# Mutating a minibinder against SoxR

The target was SoxR, the redox-sensitive transcriptional activator from Actinomycetota.

Target sequence: MASLLTIGEVSERSGVAPSALRFYESRGLISSVRTTGNQRRFRRDVLRRVAIIQAANQVGLSLQEIGGCLAVLPVGRMARAADWVEVAERLRPLVDRRLADIEELRRELGGASPGGGVAQR

Starting binder: SEEEDREALKKFKEFMKRYLRVYFSKLDAIQRLAEREERSSSSRSTGSRRTRRLLRRFLGIDRRTPRRRERIIYTLDEFFGEFDDDD

Folding the sequences together gives this model.
């Protein structure tokens, strides 16, 4: 099927290189199914997984952290909106921490006091 | 209910998009600060080394080109929004 994608199609749609997709699979972040000809295929909802992995990894979450959040998704059935709400709730505090980290870095570099540089925090 | 869940996911999608935009904006500001310090003729190398050390740490996190950054936001909006666009 129309609902199954090759690794090349996932790569084209997501912008993620096939080697990175294979790495995600080896880490259990995405899963493939095998056709009768033993060809690797992905369900279309893999694109949502890849979008989340890219976004979270871009802001500094490790693949291990991301995998922990995605692990609440069901095995053997299609994930529903409620399942993705649970993923979102697990991701939120991790993302908030990264925003705080980059805000602290910005403050230290761009907002440092010019008043003699001796001001305490 | 499923309607409440769809609304929560729409809010989460918008949160992630806003967060990525803020994060990229802050990284760009930090990069501009680092570039200004590099072009300085000042002998104050301590600030430049600190800036480079911190950027090296964050560059390992954000190694993607501006085009790829926009692709990530687009992909998140496109594929995560399928819950919202089925109707």
């Amino acid at each position: 099927m129309a609902s199954l994608l090759t690794i090349g199609e996932v790569s084209e749609r997501s912008g993620v290189a096939p080697s990175a997709l294979r790495f995600y699979e080896s880490r259990g972040l995405i899963s493939s199914v095998r056709t009768t000809g033993n060809q690797r295929r992905f369900r279309r909802d893999v694109l949502r997984r890849v979008a989340i992995i890219q976004a979270a990894n871009q802001v500094g979450l490790s693949l291990q952290e991301i995998g922990g959040c995605l692990a609440v998704l069901p095995v053997g059935r299609m994930a529903r909106a409620a399942d993705w709400v649970e993923v979102a709730e697990r991701l939120r505090p991790l993302v908030d921490r990264r925003l705080a980290d980059i805000e602290e870095l910005r403050r230290e570099l761009g907002g440092a006091s010019p008043g003699g540089g001796v001001a305490q925090r | 209910s499923e309607e409440e869940d769809r609304e929560a996911l729409k809010k989460f999608k918008e949160f992630m998009k806003r967060y990525l935009r803020v994060y990229f904006s802050k990284l760009d500001a930090i990069q501009r600060l680092a570039e200004r310090e590099e072009r300085s003729s000042s002998s104050r190398s301590t600030g430049s080394r600190r800036t480079r050390r911190l950027l090296r740490r964050f560059l390992g996190i954000d190694r993607r080109t501006p085009r790829r950054r926009e692709r990530i936001i687009y992909t998140l909006d496109e594929f995560f929004g399928e819950f919202d666009d089925d109707d």

Every structure and binding outcome here was predicted by computation, and none was measured.

## The first helix and the loops

In trial 1, the binder bearing methionine 16 to glutamine and phenylalanine 80 to methionine was predicted to fall far below the parent sequence, the best design so far. Met16 had touched target Val95, and Phe80 had rested on target Ile52 and Trp84. The variant could not be placed reliably, so either loss might have been responsible.

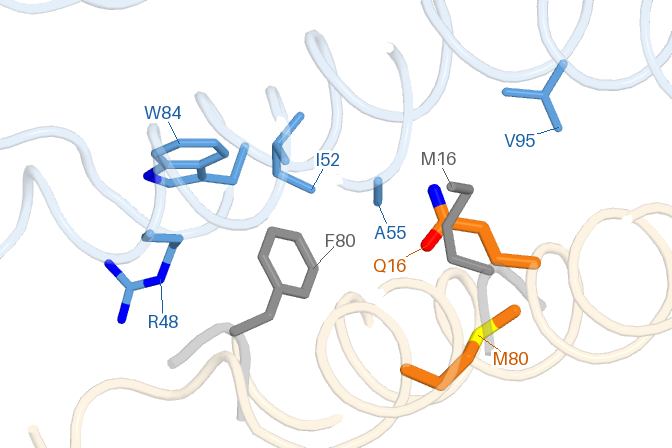
Binder Gln16 and Met80 are overlaid on the parent pose near target Ile52, Trp84 and Val95, with old side chains gray, new ones orange and target residues blue. Each close-up shows one of several predicted models, with close polar atoms joined by dashes; some don't hold up in repeat predictions, and the text doesn't count them.

Trial 2, methionine 16 to phenylalanine with phenylalanine 58 to tyrosine, left the predicted hold neither firmer nor looser. Phe16 reached additional target residues, Ile52, Ala55, Ala56 and Val59, while Tyr58 hydrogen-bonded to target Arg98 and Asp101 but left Leu105. Binder Phe15, Leu20 and Leu27 lost contacts, perhaps cancelling the gains, and neither mutation was kept.

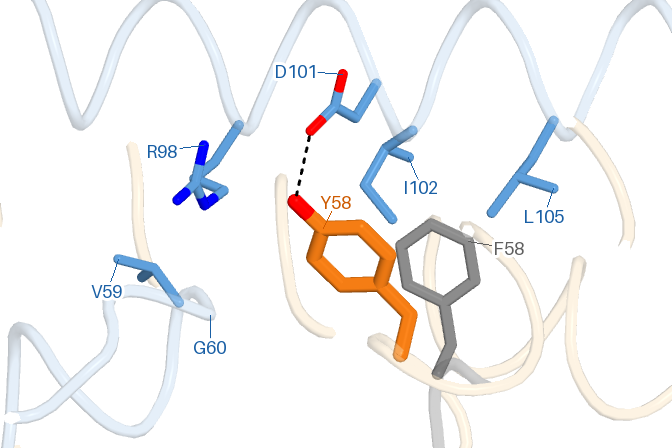
Phenylalanine 58 to tyrosine is shown with target Arg98, Asp101 and Ile102.

Trial 3, aspartate 62 to glutamine with phenylalanine 80 to arginine, was expected to come out far behind the parent sequence. Asp62 had hydrogen-bonded to target Gln58, but the variant had no dependable pose. A charge probably suited the greasy Ile52 and Trp84 patch of the target poorly.

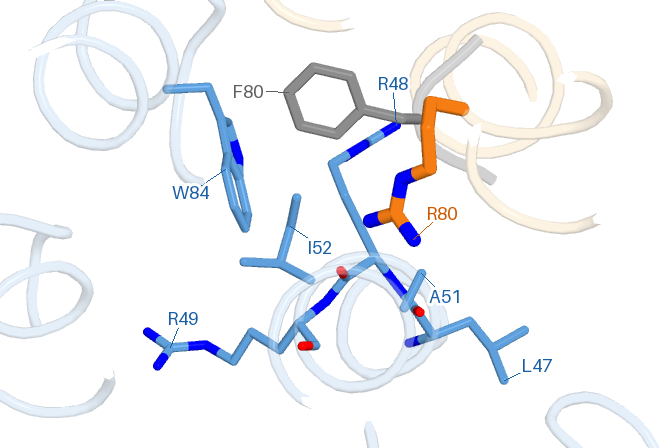
Phenylalanine 80 to arginine is overlaid on the parent pose near target Arg48, Ile52 and Trp84.

In trial 4, isoleucine 61 to methionine with leucine 76 to threonine was predicted to underperform badly. Ile61 had lain against target Gly60, and Leu76 had only grazed target Ala51, Ile52 and Ala55. Such light contacts did not explain why no convincing complex emerged, though threonine may have unsettled the binder's third helix.

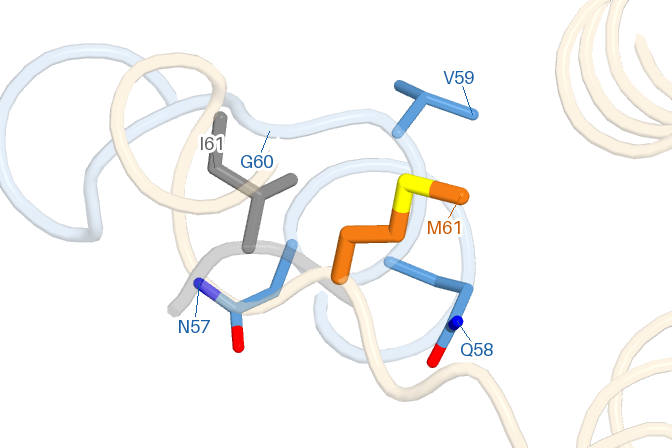
Isoleucine 61 to methionine is shown near target Gln58, Val59 and Gly60.

## Around target Gln58

Trial 5, arginine 50 to asparagine with isoleucine 72 to tyrosine, loosened the predicted hold. Short, neutral Asn50 gave up a salt bridge to target Glu108. Tyr72 hydrogen-bonded to target Gln58 but lost the isoleucine's contact with target Ala55.

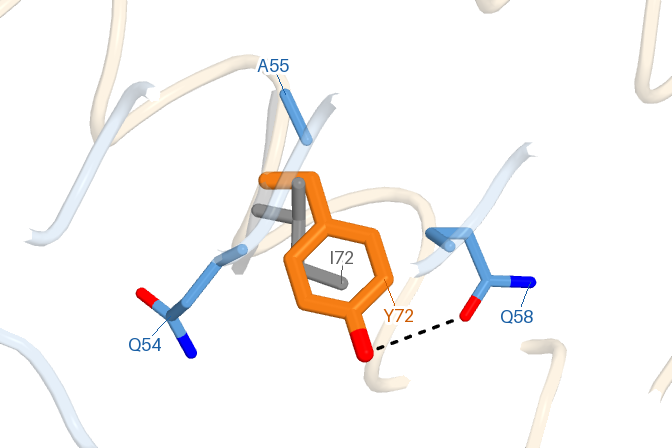
Isoleucine 72 to tyrosine is shown with target Gln54, Ala55 and Gln58.

Trial 6, aspartate 5 to serine with isoleucine 72 to phenylalanine, was also expected to trail the parent sequence. Ser5 no longer reached target Val85, and Phe72, like tyrosine, missed target Ala55. That suggested a branched aliphatic side chain fitted better than a flat ring, although neither ring was tried alone.

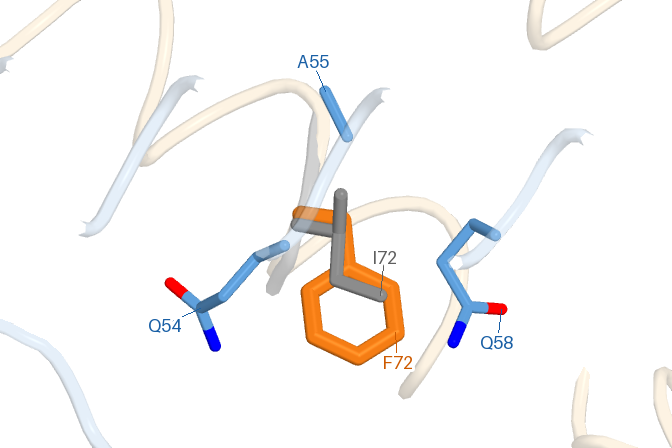
Isoleucine 72 to phenylalanine is shown with target Gln54, Ala55 and Gln58.

## Along the target's long helix

In trial 7, the binder bearing phenylalanine 12 to tyrosine underperformed the parent sequence in prediction. The ring stayed on target Ala88 but lost Leu91, and binder Phe15 slipped off target Val95. The added hydroxyl was probably unwelcome on this nonpolar surface.

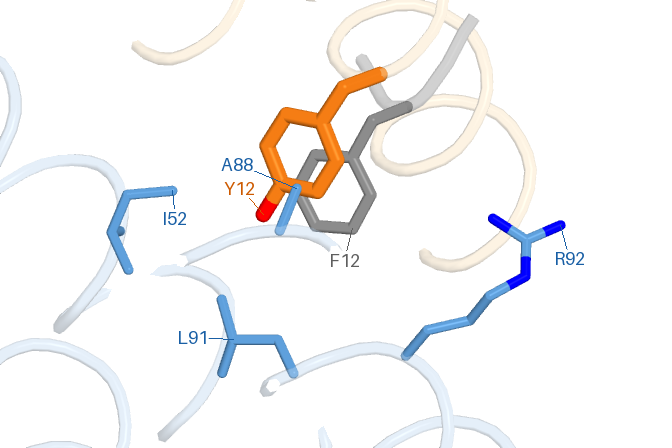
Phenylalanine 12 to tyrosine is shown with target Ala88 and Leu91.

Trial 8, tyrosine 23 to phenylalanine with phenylalanine 79 to valine, left the modelled hold about the same and was not kept. Phe23 added target Gln58 and Leu99 to its contacts with Val59 and Ile102. Val79 lost target Arg13 but retained the backbone hydrogen bond to Arg48, which needs no particular side chain.

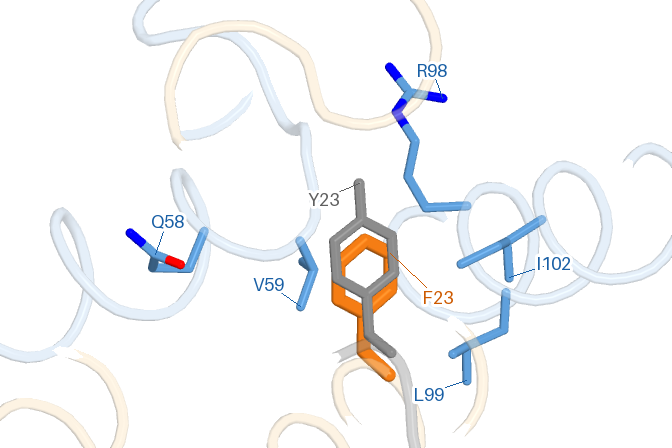
Tyrosine 23 to phenylalanine is shown with target Gln58, Val59, Leu99 and Ile102.

Trial 9, tyrosine 23 to phenylalanine with glycine 47 to leucine, was expected to come out ahead and became the parent sequence. Phe23 again picked up target Gln58, and Leu47 brushed target Leu109 where glycine had made no lasting contact. Binder Leu55 reached target Leu105, and binder Arg50 moved from target Glu108 to Asp101 and Glu104. Extra nonpolar packing plausibly helped, but neither mutation could be credited alone.

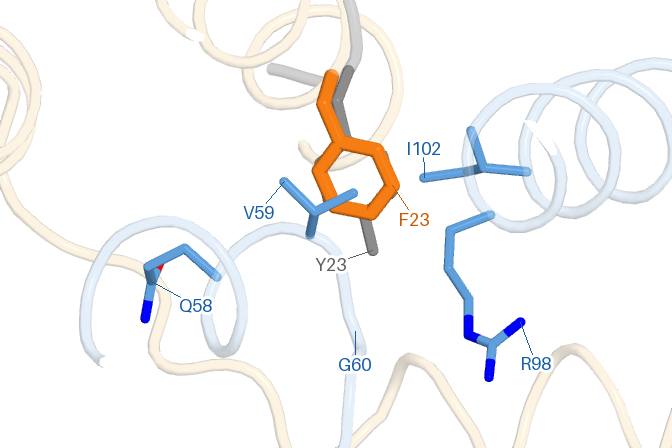
Tyrosine 23 to phenylalanine is shown with target Gln58, Val59 and Ile102.

## Charged positions

In trial 10, aspartate 5 to glutamate with arginine 50 to lysine was predicted to perform like the parent sequence, which stayed. Glu5 traded target Ala82 and Val85 for Arg80 and a hydrogen bond to the Ala81 backbone. Lys50 kept the salt bridge to target Glu104 but not Asp101. Preserving both charges may have been enough.

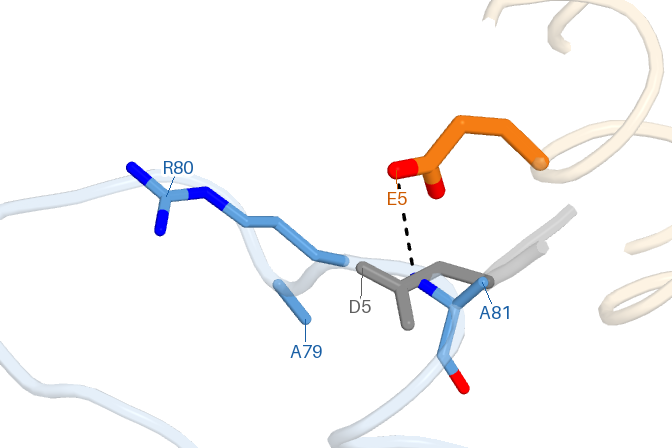
Aspartate 5 to glutamate is shown near target Arg80 and Ala81, with the old binder overlaid on the new pose.

Trial 11, lysine 26 to phenylalanine with phenylalanine 80 to lysine, made the predicted hold far looser, with no trustworthy pose. Lys26 had formed a salt bridge with target Glu103. Every replacement of Phe80 had now accompanied a collapse, pointing to that ring as an anchor, though each came with another mutation.

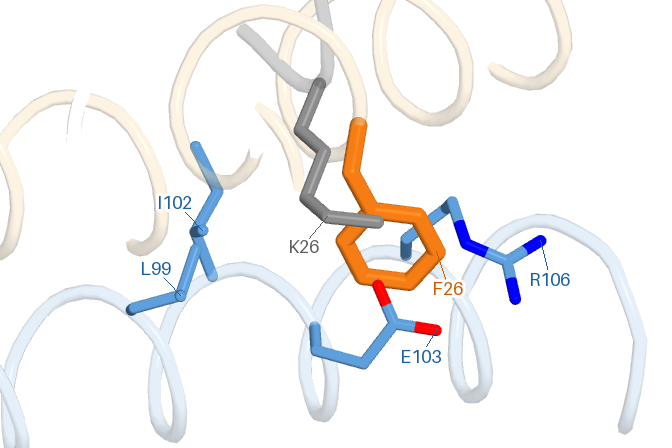
Lysine 26 to phenylalanine is overlaid on the parent pose near target Ile102, Glu103 and Arg106.

Trial 12, arginine 57 to lysine, was expected to beat the parent sequence and was carried forward. Lys57 still sat near the like charge of target Arg98, but now packed against it, and binder Tyr19 regained contact with target Val59 and hydrogen bonds to the target backbone. The slimmer lysine may have fitted more easily beside that arginine.

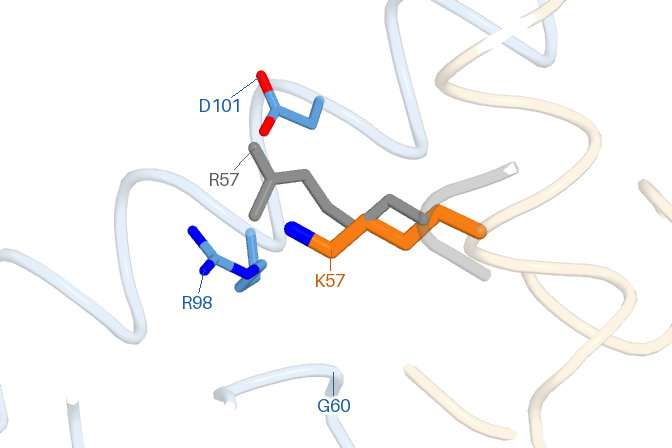
Arginine 57 to lysine is shown with target Arg98 and Asp101.

In trial 13, the binder bearing lysine 26 to isoleucine and aspartate 84 to phenylalanine was predicted to underperform. Ile26 escaped repulsion from target Arg106 but sacrificed the Glu103 salt bridge, probably a poor trade. Binder position 84 had no stable target contact before or after.

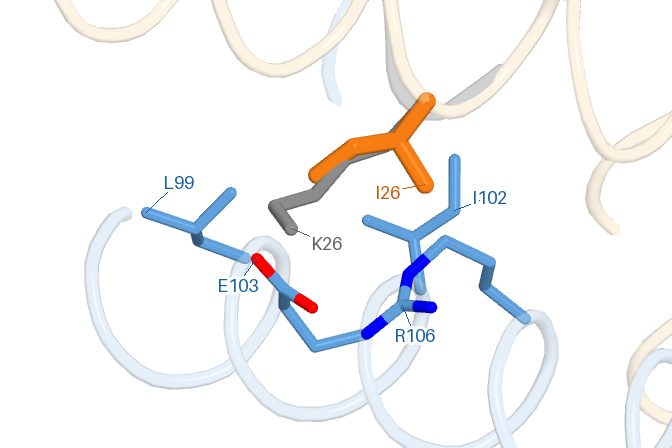
Lysine 26 to isoleucine is shown with target Ile102, Glu103 and Arg106.

## Around target Val59 and Leu105

Trial 14, tyrosine 19 to serine with phenylalanine 83 to lysine, firmed the predicted hold and became the parent sequence. Ser19 only skimmed target Val59, Val95 and Leu99, losing the tyrosine's hydrogen bonds, while Lys83 left target Arg48, Ala81 and Trp84. Yet binder Phe12, Phe15 and Met16 gained target Arg92, Asp96 and Ala55, respectively. Removing bulk may have let the first helix settle better, though the two mutations were never separated.

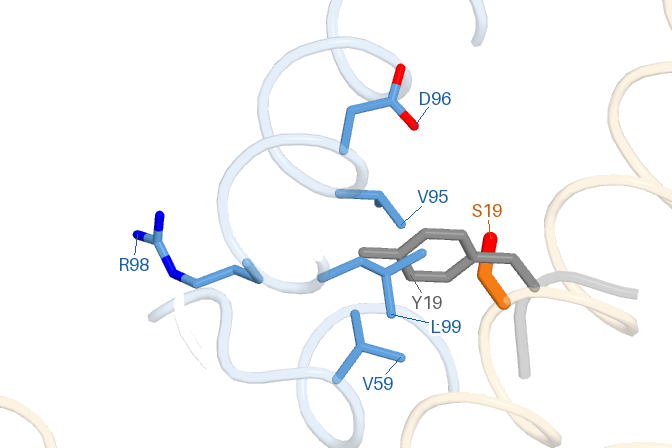
Tyrosine 19 to serine is shown with target Val59, Val95 and Leu99.

Trial 15, aspartate 62 to tryptophan, was expected to come out level with the parent sequence and was not adopted. Trp62 found no lasting partner, and binder residues 62 and 64 lost their hydrogen bonds to target Gln58. Binder Thr65 formed one instead, suggesting that this loop was adaptable.

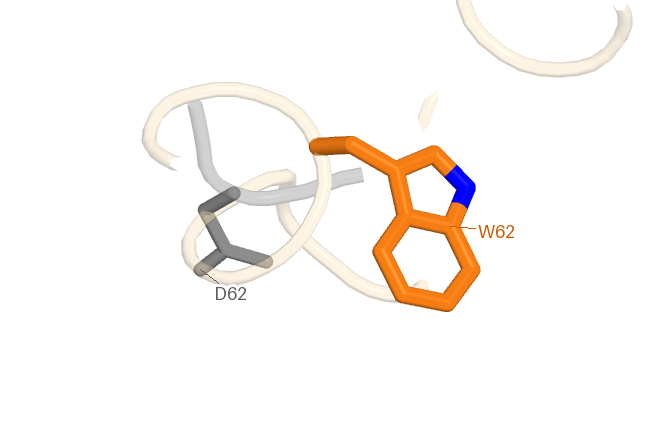
Aspartate 62 to tryptophan is shown with the old binder overlaid on the new pose and no target residue close enough to draw.

In trial 16, leucine 54 to valine was predicted to underperform the parent sequence. Leu54 had packed against target Asp101 and Leu105, whereas Val54 scarcely reached Leu105, and binder Phe58 also lost Asp101. Valine was probably too short, and it is also less comfortable in a helix.

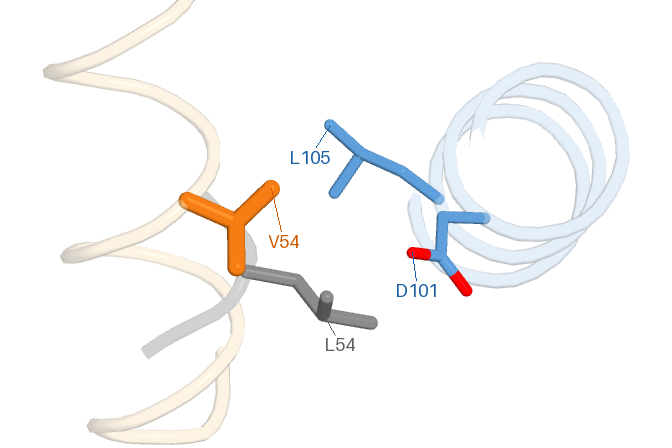
Leucine 54 to valine is shown with target Asp101 and Leu105.

## The whole interface

The best design came from trial 14 and carried Ser19, Phe23, Leu47, Lys57 and Lys83. It was predicted to bind far better than the starting binder, with a confidently modelled interface.

Final binder: SEEEDREALKKFKEFMKRSLRVFFSKLDAIQRLAEREERSSSSRSTLSRRTRRLLRKFLGIDRRTPRRRERIIYTLDEFFGEKDDDD

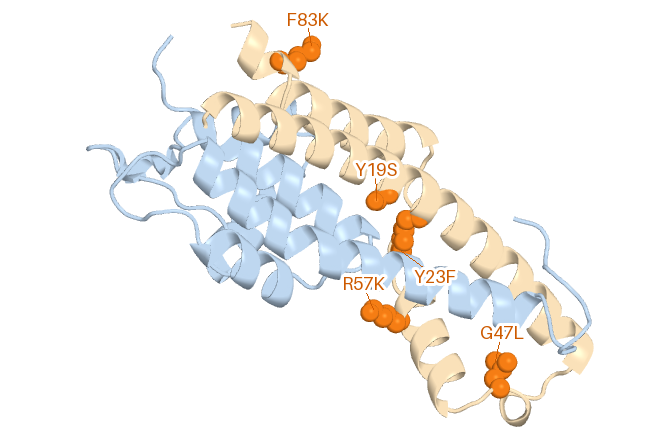
The final complex is shown with the target pale blue, the binder pale orange and the mutated side chains as orange spheres.

The predictions favored broad hydrophobic coverage of SoxR. Binder Phe12 covered target Ala88 and Leu91, Phe23 covered Val59, Leu99 and Ile102, and Ile30, Leu54 and Phe58 converged on Leu105. Binder Ile72 and Leu76 met target Ala55, while Phe80 lay against target Trp84. The clearest preferences, from single mutations, were phenylalanine over tyrosine at binder position 12, leucine over valine at 54 and lysine over arginine at 57.

Paired mutations more tentatively favored an aromatic ring at binder position 80, a branched aliphatic residue at 72, and positive charges at 26 and 50 facing target Glu103 and Glu104. Small Ser19 and polar Lys83 were favored together, and position 62 tolerated a large change. The predictions argued against replacing Phe80, putting rings at 72, removing those positive charges, or assuming that a bigger side chain with more contacts must be better.